The target is the bacteriophage head-tail adaptor from Sphingobium.

Target sequence: MKTAPRNRLVTIEFRTVAEDGYGGEIEVWAEYCRAYAAVYYGSGKEQREAAQVAGSQVASFEILSDSKSRAISVIDHRISFDGGTWNVTAKQDLGLNDGVRVTAIREAA

Starting minibinder: HEEETAEDRREKEELAQLIWRLLLEELARGEAGSAREMIELFQFLKRQRRSLRRYREFRRLFRENKGKSAFEIIRIFRERVRRERQ

This is the structural model for those sequences.
């Protein structure tokens, strides 16, 4: 049951690999998609408590279900939102008509 | 050499989510580690999963050491990878 509108714009980024010009590899993040999300801070008591101990924020981002959002992965994606970088920790498909919930933890500055 | 299957990708996603949950739970209980270390260790794991050999090595290590904390298991794996690169 949702209580917030999807009115916050987020940028979802995808991890790629590029050569550094010296034979090595570096990670490069590029825009995967932009989506309007309902943002819920403090998702789950355990995650909220761990984030407070760690000095980081935890949030859930509920977005429209489509082929791109359903493919968001803990391994290859991150979220840019509210001036911060958020590491995806979980993704739940809620159903085609109910959306996708992405849980993430903000990197400490 | 080996090609990643759809099943391999699914297993990696499931393990990644489990690891995040375990690390967060361990931090909440006041066990070893910090939020900075948690993020660094998880980012290290992400880099290793590009190699199917490394991914399978880690998955075996994790299964064989279920009684140890997730922080400890990842530290052990990181040290093994470091030693192999010397």
């Amino acid at each position: 049951m949702k209580t917030a509108p999807r009115n916050r714009l987020v940028t979802i980024e995808f991890r790629t690999v590029a050569e550094d010009g010296y034979g090595g590899e570096i990670e490069v993040w590029a825009e995967y998609c932009r989506a309007y999300a309902a943002v819920y801070y403090g998702s789950g008591k355990e995650q909220r408590e761990a984030a407070q101990v760690a000095g980081s924020q935890v949030a859930s981002f509920e977005i429209l279900s489509d082929s791109k959002s359903r493919a968001i992965s803990v391994i290859d994606h991150r979220i840019s939102f509210d001036g911060g970088t958020w590491n995806v920790t979980a993704k739940q498909d809620l159903g085609l008509n109910d959306g996708v919930r992405v849980t993430a933890i903000r990197e400490a500055a | 050499h080996e090609e990643e299957t759809a099943e391999d990708r699914r297993e990696k996603e499931e393990l990644a989510q489990l690891i995040w949950r375990l690390l967060l739970e361990e931090l909440a209980r006041g066990e070893a580690g910090s939020a900075r270390e948690m993020i660094e260790l998880f980012q290290f794991l992400k880099r290793q999963r590009r190699s199917l050999r490394r991914y399978r090595e880690f998955r075996r290590l994790f299964r064989e050491n279920k009684g140890k904390s997730a922080f400890e298991i990842i530290r052990i794996f990181r040290e093994r990878v470091r030693r192999e690169r010397q």

None of these binders has been made or tested in a lab; the structures and binding effects are all computed.

If we make E13→Y in the binder, do we lose predicted affinity?

Prediction: Yes, it falls sharply. E13, on helix 1, rests against the target's S73 and hydrogen-bonds to the backbone of V74. With tyrosine there, the binder has no reliably modelled position on the target. The ring may be unable to reproduce that polar contact, and we keep the starting design.

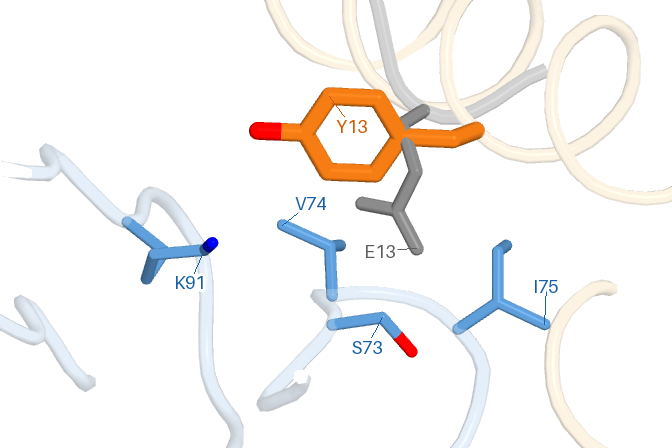
E13→Y, with the old side chain in gray, the new one in orange, and target residues S73, V74, I75 and K91 in blue. The close-ups each come from a single predicted structure, whose polar contacts are dashed; the text goes by what most predictions agree on, which may be fewer bonds.

If I39→K goes into the binder, is the modelled complex more or less stable?

Prediction: Less stable. I39, on helix 2, lies against the target's E107. Lysine could in principle pair with that acid, but it finds no lasting contact, and the binder's F42 also loses touch with target V74.

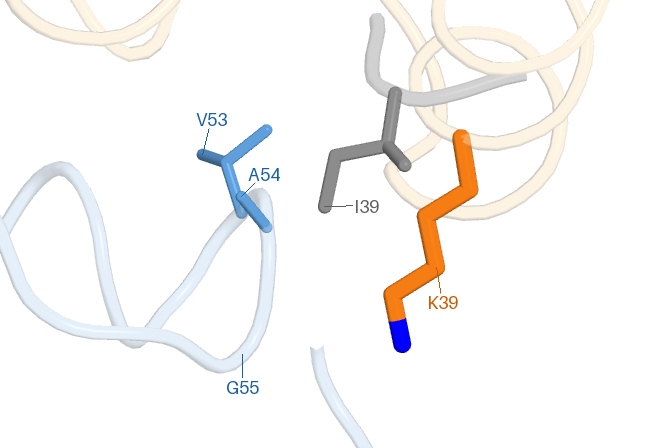
I39→K near target V53, A54 and G55, with the old binder overlaid on the new pose.

What should we expect from applying A16→F and Q17→T together?

Prediction: Weaker binding, likely. On helix 1, F16 touches the target's V74 and I75, as alanine does. Q17 meets target V74 and A90 and hydrogen-bonds to the backbone of K91, whereas the shorter threonine only grazes V74 and T89. The binder shifts, picking up other contacts but losing the hydrogen bond from its W20 to the target's V88 backbone. Added bulk, lost reach or both could be responsible.

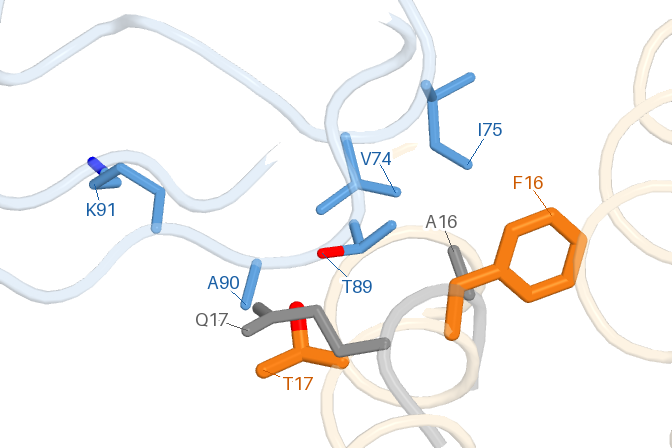
A16→F and Q17→T beside target V74, I75, T89, A90 and K91.

How does predicted binding shift, if at all, with R54→G?

Prediction: It shifts downward. Neither residue at this helix 3 position holds on to the target, so contacts don't explain the result. Glycine's flexibility may destabilize the helix.

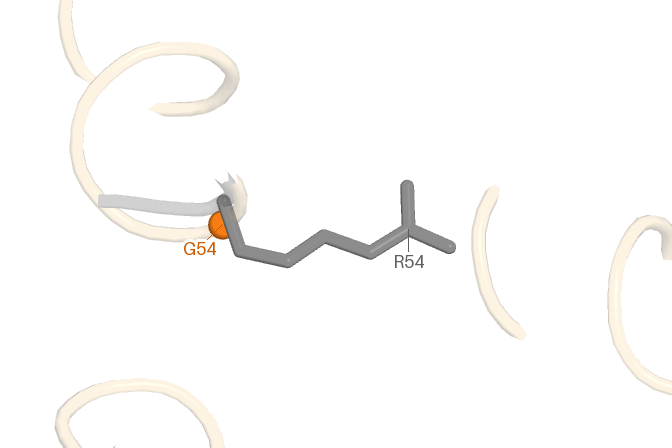
R54→G, with no target residue close enough to draw.

With A16→S and F42→L, is modelled binding tightened or loosened?

Prediction: Loosened, by the look of it. Serine keeps alanine's contact with target V74 but drops I75, while leucine on helix 2 gives up the phenylalanine's contact with V74. The binder moves, and its E13 and R49 gain hydrogen bonds to the target's I75 backbone while its W20 loses the one to V88. Poorer hydrophobic packing is a plausible cause, though this step can't separate the mutations.

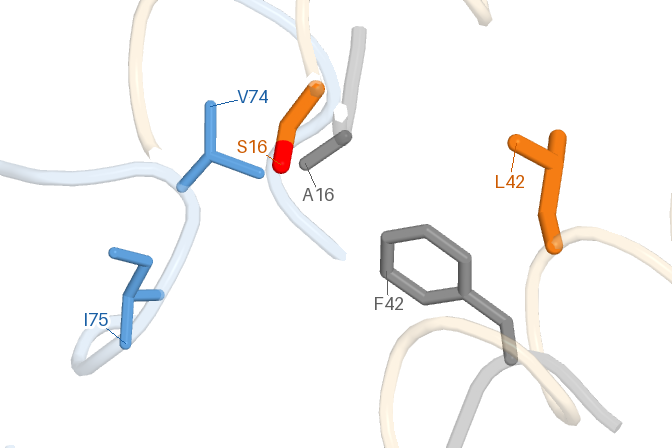
A16→S and F42→L beside target V74 and I75.

If we make I39→L and R50→Q, do we lose predicted affinity?

Prediction: Yes, it falls. R50, on helix 2, sits near the target's R15, and glutamine removes that meeting of positive charges without forming a contact of its own. Leucine, meanwhile, loses isoleucine's contact with target E107. Either mutation could carry the cost.

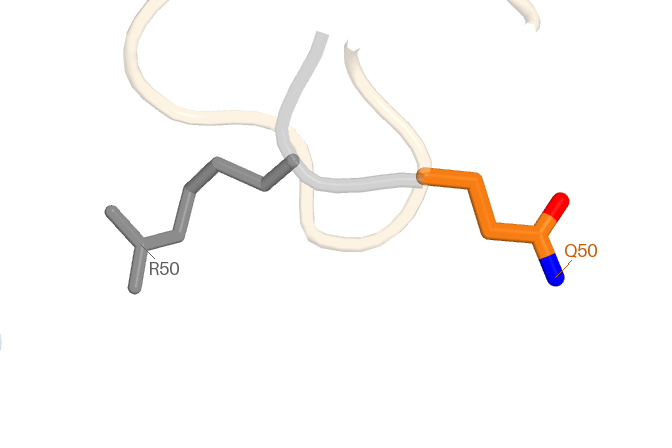
R50→Q, with the old binder overlaid on the new pose and no target residue near enough to draw.

If Q17→Y and I39→N go in, is the modelled complex more or less stable?

Prediction: Much less stable. The pair replaces the glutamine that bonds to the target's K91 backbone and the isoleucine that leans on E107. No trustworthy bound arrangement emerges, so we can't tell whether the bulky ring or the small polar asparagine matters more.

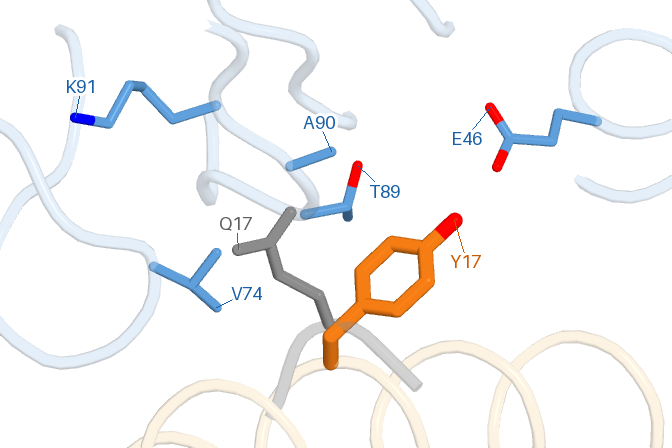
Q17→Y among target E46, V74, T89, A90 and K91.

What should we expect from F42→L on its own?

Prediction: Weaker binding, likely. Leucine again fails to keep the ring's contact with target V74. The binder shifts, its E13 gaining a hydrogen bond to the target's I75 backbone and its Q17 losing the one to K91. This mutation is costly even without A16→S, suggesting that the larger, flat ring helps seat the binder.

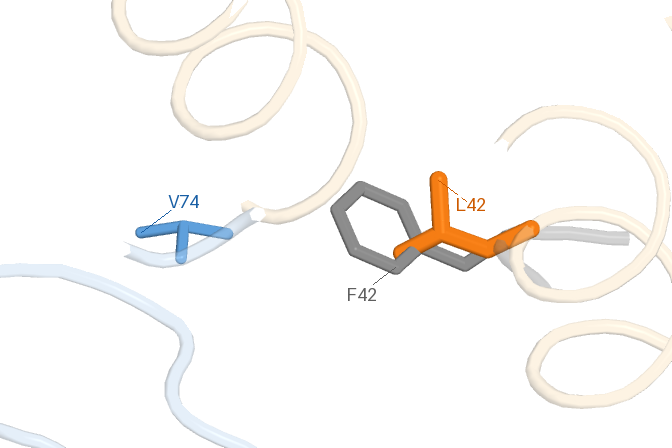
F42→L next to target V74.

How does predicted binding shift, if at all, with E13→T?

Prediction: It shifts steeply downward. Without the glutamate that meets target S73 and the V74 backbone, the binder's placement becomes uncertain. Small threonine and large tyrosine both fare badly, which points to glutamate's combination of reach and hydrogen bonding.

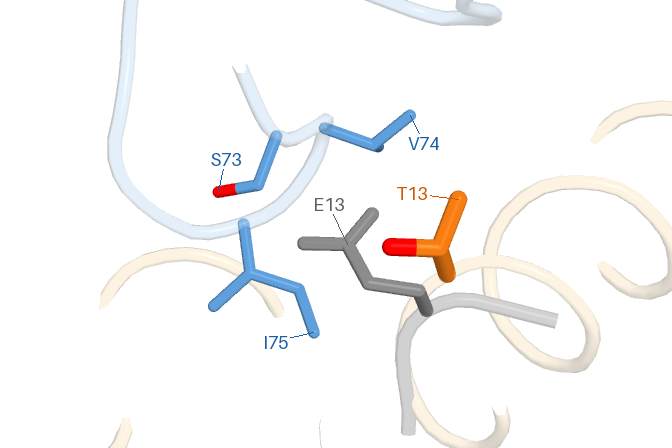
E13→T beside target S73, V74 and I75.

With R21→E, is modelled binding tightened or loosened?

Prediction: Loosened, it appears. Neither side chain at this helix 1 position makes a persistent target contact, yet the binder's Q17, a turn away, loses its bond to the target's K91 backbone. The charge reversal may act indirectly. The starting sequence remains the best design so far.

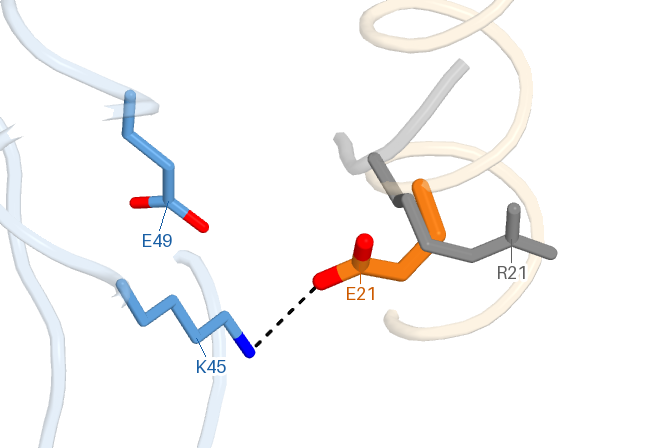
R21→E with target K45 and E49.

If we make R49→M, do we lose predicted affinity?

Prediction: No, we gain a great deal. Both side chains reach from helix 2 to the target's I75, but methionine is uncharged and probably a better partner for that hydrophobic residue. The binder's K46 now touches target V74 and hydrogen-bonds to its backbone, and F42 adds a contact with target T89. In exchange, the binder's A16 leaves V74 and its W20 loses the V88 hydrogen bond, which therefore looks dispensable. We carry R49→M forward in the best design so far.

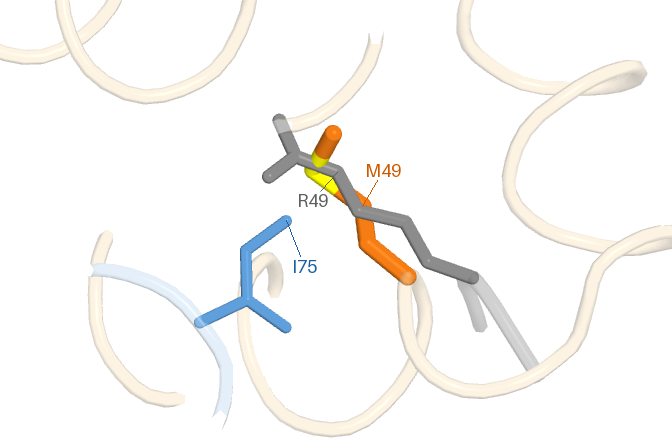
R49→M next to target I75.

If L27→K and R50→Q go into that design, is the modelled complex more or less stable?

Prediction: More stable. In this background, R50 forms a salt bridge with the target's D76 but also presses against the positive R15. Neutral glutamine stays against R15 and hydrogen-bonds to both its backbone and D76, plausibly keeping the attraction without the repulsion. On helix 1, K27 touches target V53 just as leucine does. The binder's L24, M38 and R47 gain contacts with target V53, A54 and R15, respectively.

Neither mutation can take sole credit, and the earlier pairing of R50→Q with I39→L suggests that context matters. Both join the best design so far.

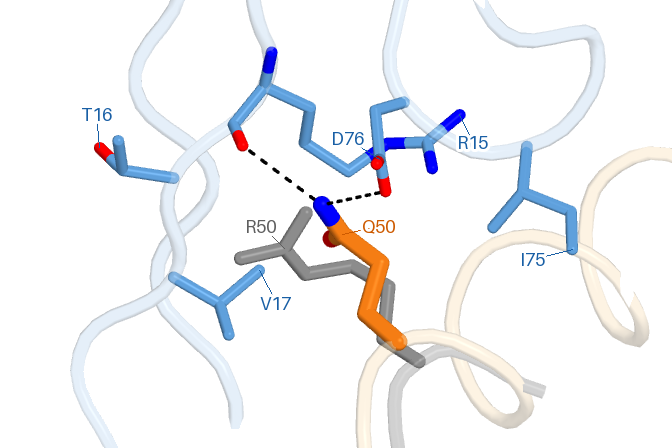
R50→Q among target R15, T16, V17, I75 and D76.

What should we expect from applying L24→V?

Prediction: Roughly unchanged binding. From helix 1, the smaller valine still reaches the target's A50 and V53, so either hydrophobic residue seems to serve. The binder's F42 slips off target V74 without evident cost. We keep leucine.

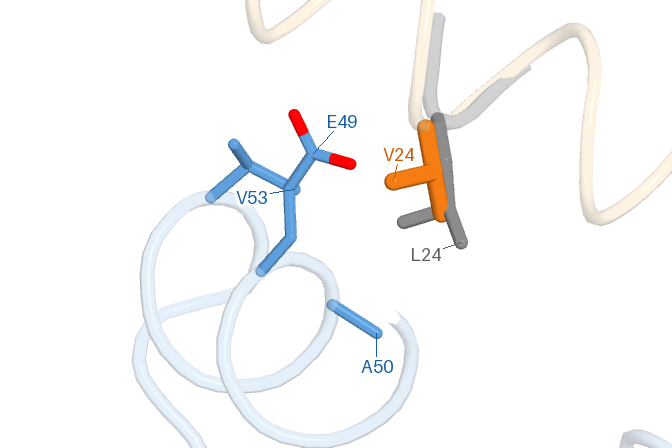
L24→V beside target E49, A50 and V53.

How does predicted binding shift, if at all, with Q50→W?

Prediction: It shifts downward. Tryptophan spreads over the target's R15, E27, W29 and I75 and bonds to the I75 backbone, but gives up glutamine's hydrogen bonds to R15 and D76. The binder's F42, K46 and R47 also lose contacts with target V74, I75 and R15, respectively. The big ring seems to win surface at the expense of its neighbours and of a good polar fit.

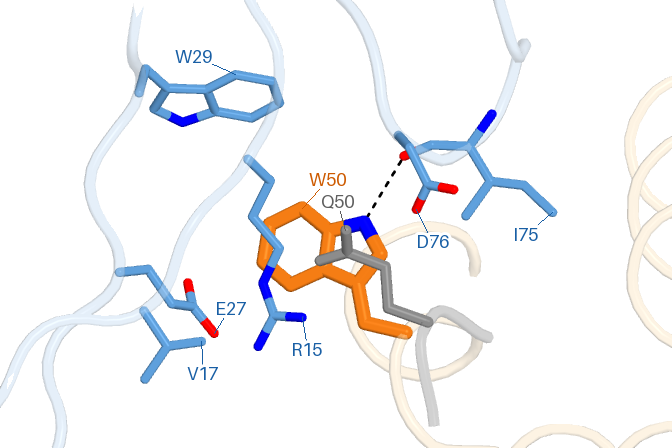
Q50→W among target R15, V17, E27, W29, I75 and D76.

With L61→I, is modelled binding tightened or loosened?

Prediction: Seemingly neither. This step exchanges similar hydrophobic residues on helix 3, and neither engages the target. L61 stays.

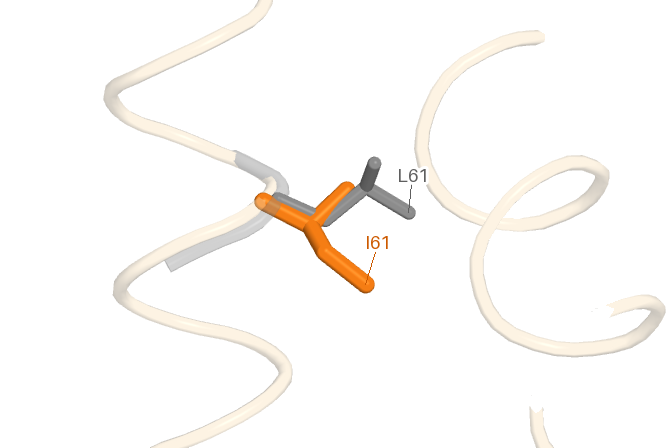
L61→I, with no target residue within drawing range.

If we make I39→M, do we lose predicted affinity?

Prediction: No, it holds about level. In the best design so far, I39 only brushes the target's A54, S56 and I105. The longer methionine settles against I105, while the binder's F42 loses target V74. With no clear gain, we keep isoleucine.

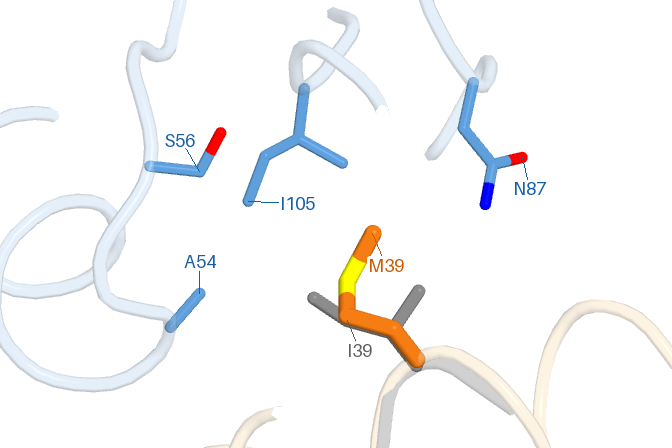
I39→M near target A54, S56, N87 and I105.

If R85→V goes in, is the modelled complex more or less stable?

Prediction: About equally stable. Position 85 lies on helix 4, near the binder's end, and has no lasting target contact before or after. The binder's F42 again lets go of target V74, and the mutation is not kept.

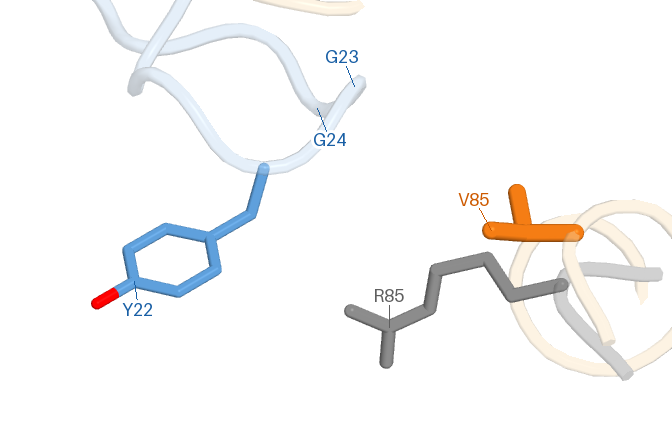
R85→V with target Y22, G23 and G24.

What should we expect from applying R85→N?

Prediction: Much the same binding. Like arginine, asparagine finds no regular partner on the target, so the chemistry here seems to matter little, and R85 stays. The contact between binder F42 and target V74 disappears once more, suggesting that it is marginal in this design.

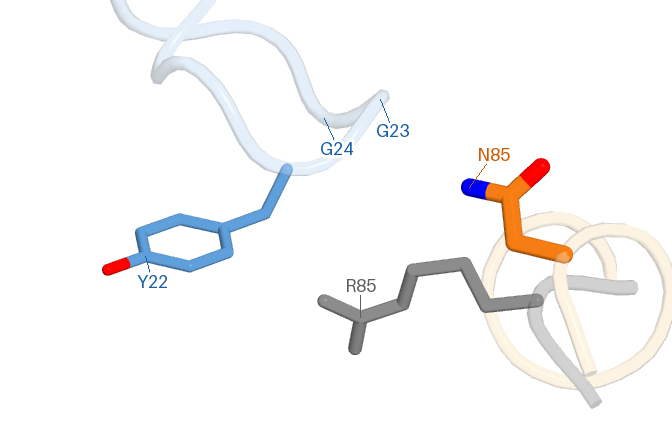
R85→N with target Y22, G23 and G24.

How does predicted binding shift, if at all, with A28→L and I39→M?

Prediction: It hardly shifts. On helix 1, A28 only skims the target's V53, while leucine lies against both E49 and V53. Methionine replaces isoleucine's glancing contacts with firmer ones to target N87 and I105, and the binder's F42 loses V74. The extra packing brings no evident benefit, and neither mutation is kept.

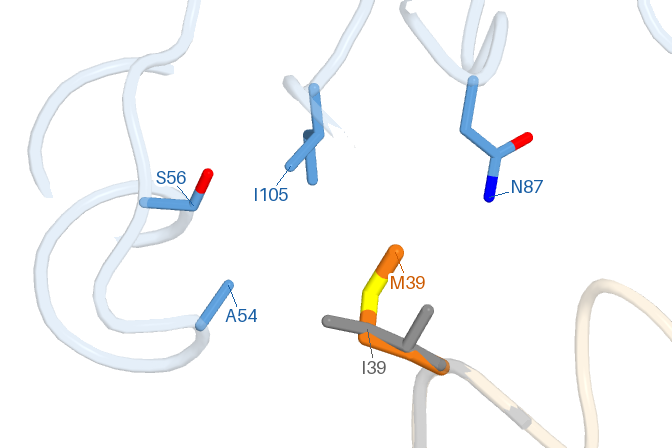
I39→M beside target A54, S56, N87 and I105.

The best design overall carries L27→K, R49→M and R50→Q. It is predicted to bind far better than the start, with a confidently modelled interface.

Final sequence: HEEETAEDRREKEELAQLIWRLLLEEKARGEAGSAREMIELFQFLKRQMQSLRRYREFRRLFRENKGKSAFEIIRIFRERVRRERQ

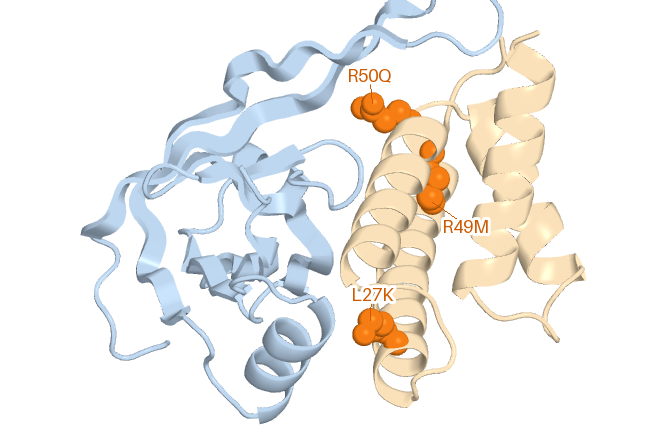
The whole final complex, with the target in pale blue, the binder in pale orange and the side chains that differ from the start as orange spheres.

So what does this target want? The predictions favor a binder that covers the target's V74 and I75 with nonpolar surface and hydrogen-bonds to the nearby backbone. On helix 1, that means glutamate at 13 for target S73 and V74, and probably a small alanine at 16 and glutamine at 17, though those two change only alongside other mutations. On helix 2, they favor phenylalanine at 42 and, most clearly, hydrophobic methionine at 49 against target I75. Neutral, polar glutamine at 50, introduced together with K27, appears to suit the target's oppositely charged R15 and D76.

The binder's W20 also covers target T89 and I105, its Q43 bonds to N87 and E107, and its K46 bonds to the V74 and V88 backbone, but no step tests alternatives to these. Binder positions 24, 28, 61 and 85 tolerate the mutations tried, and 39 accepts methionine.

The predictions argue against tyrosine or threonine at binder position 13, lysine at 39, leucine at 42 and tryptophan at 50. They also disfavor glutamate at 21 and glycine at 54, even though neither position holds the target directly.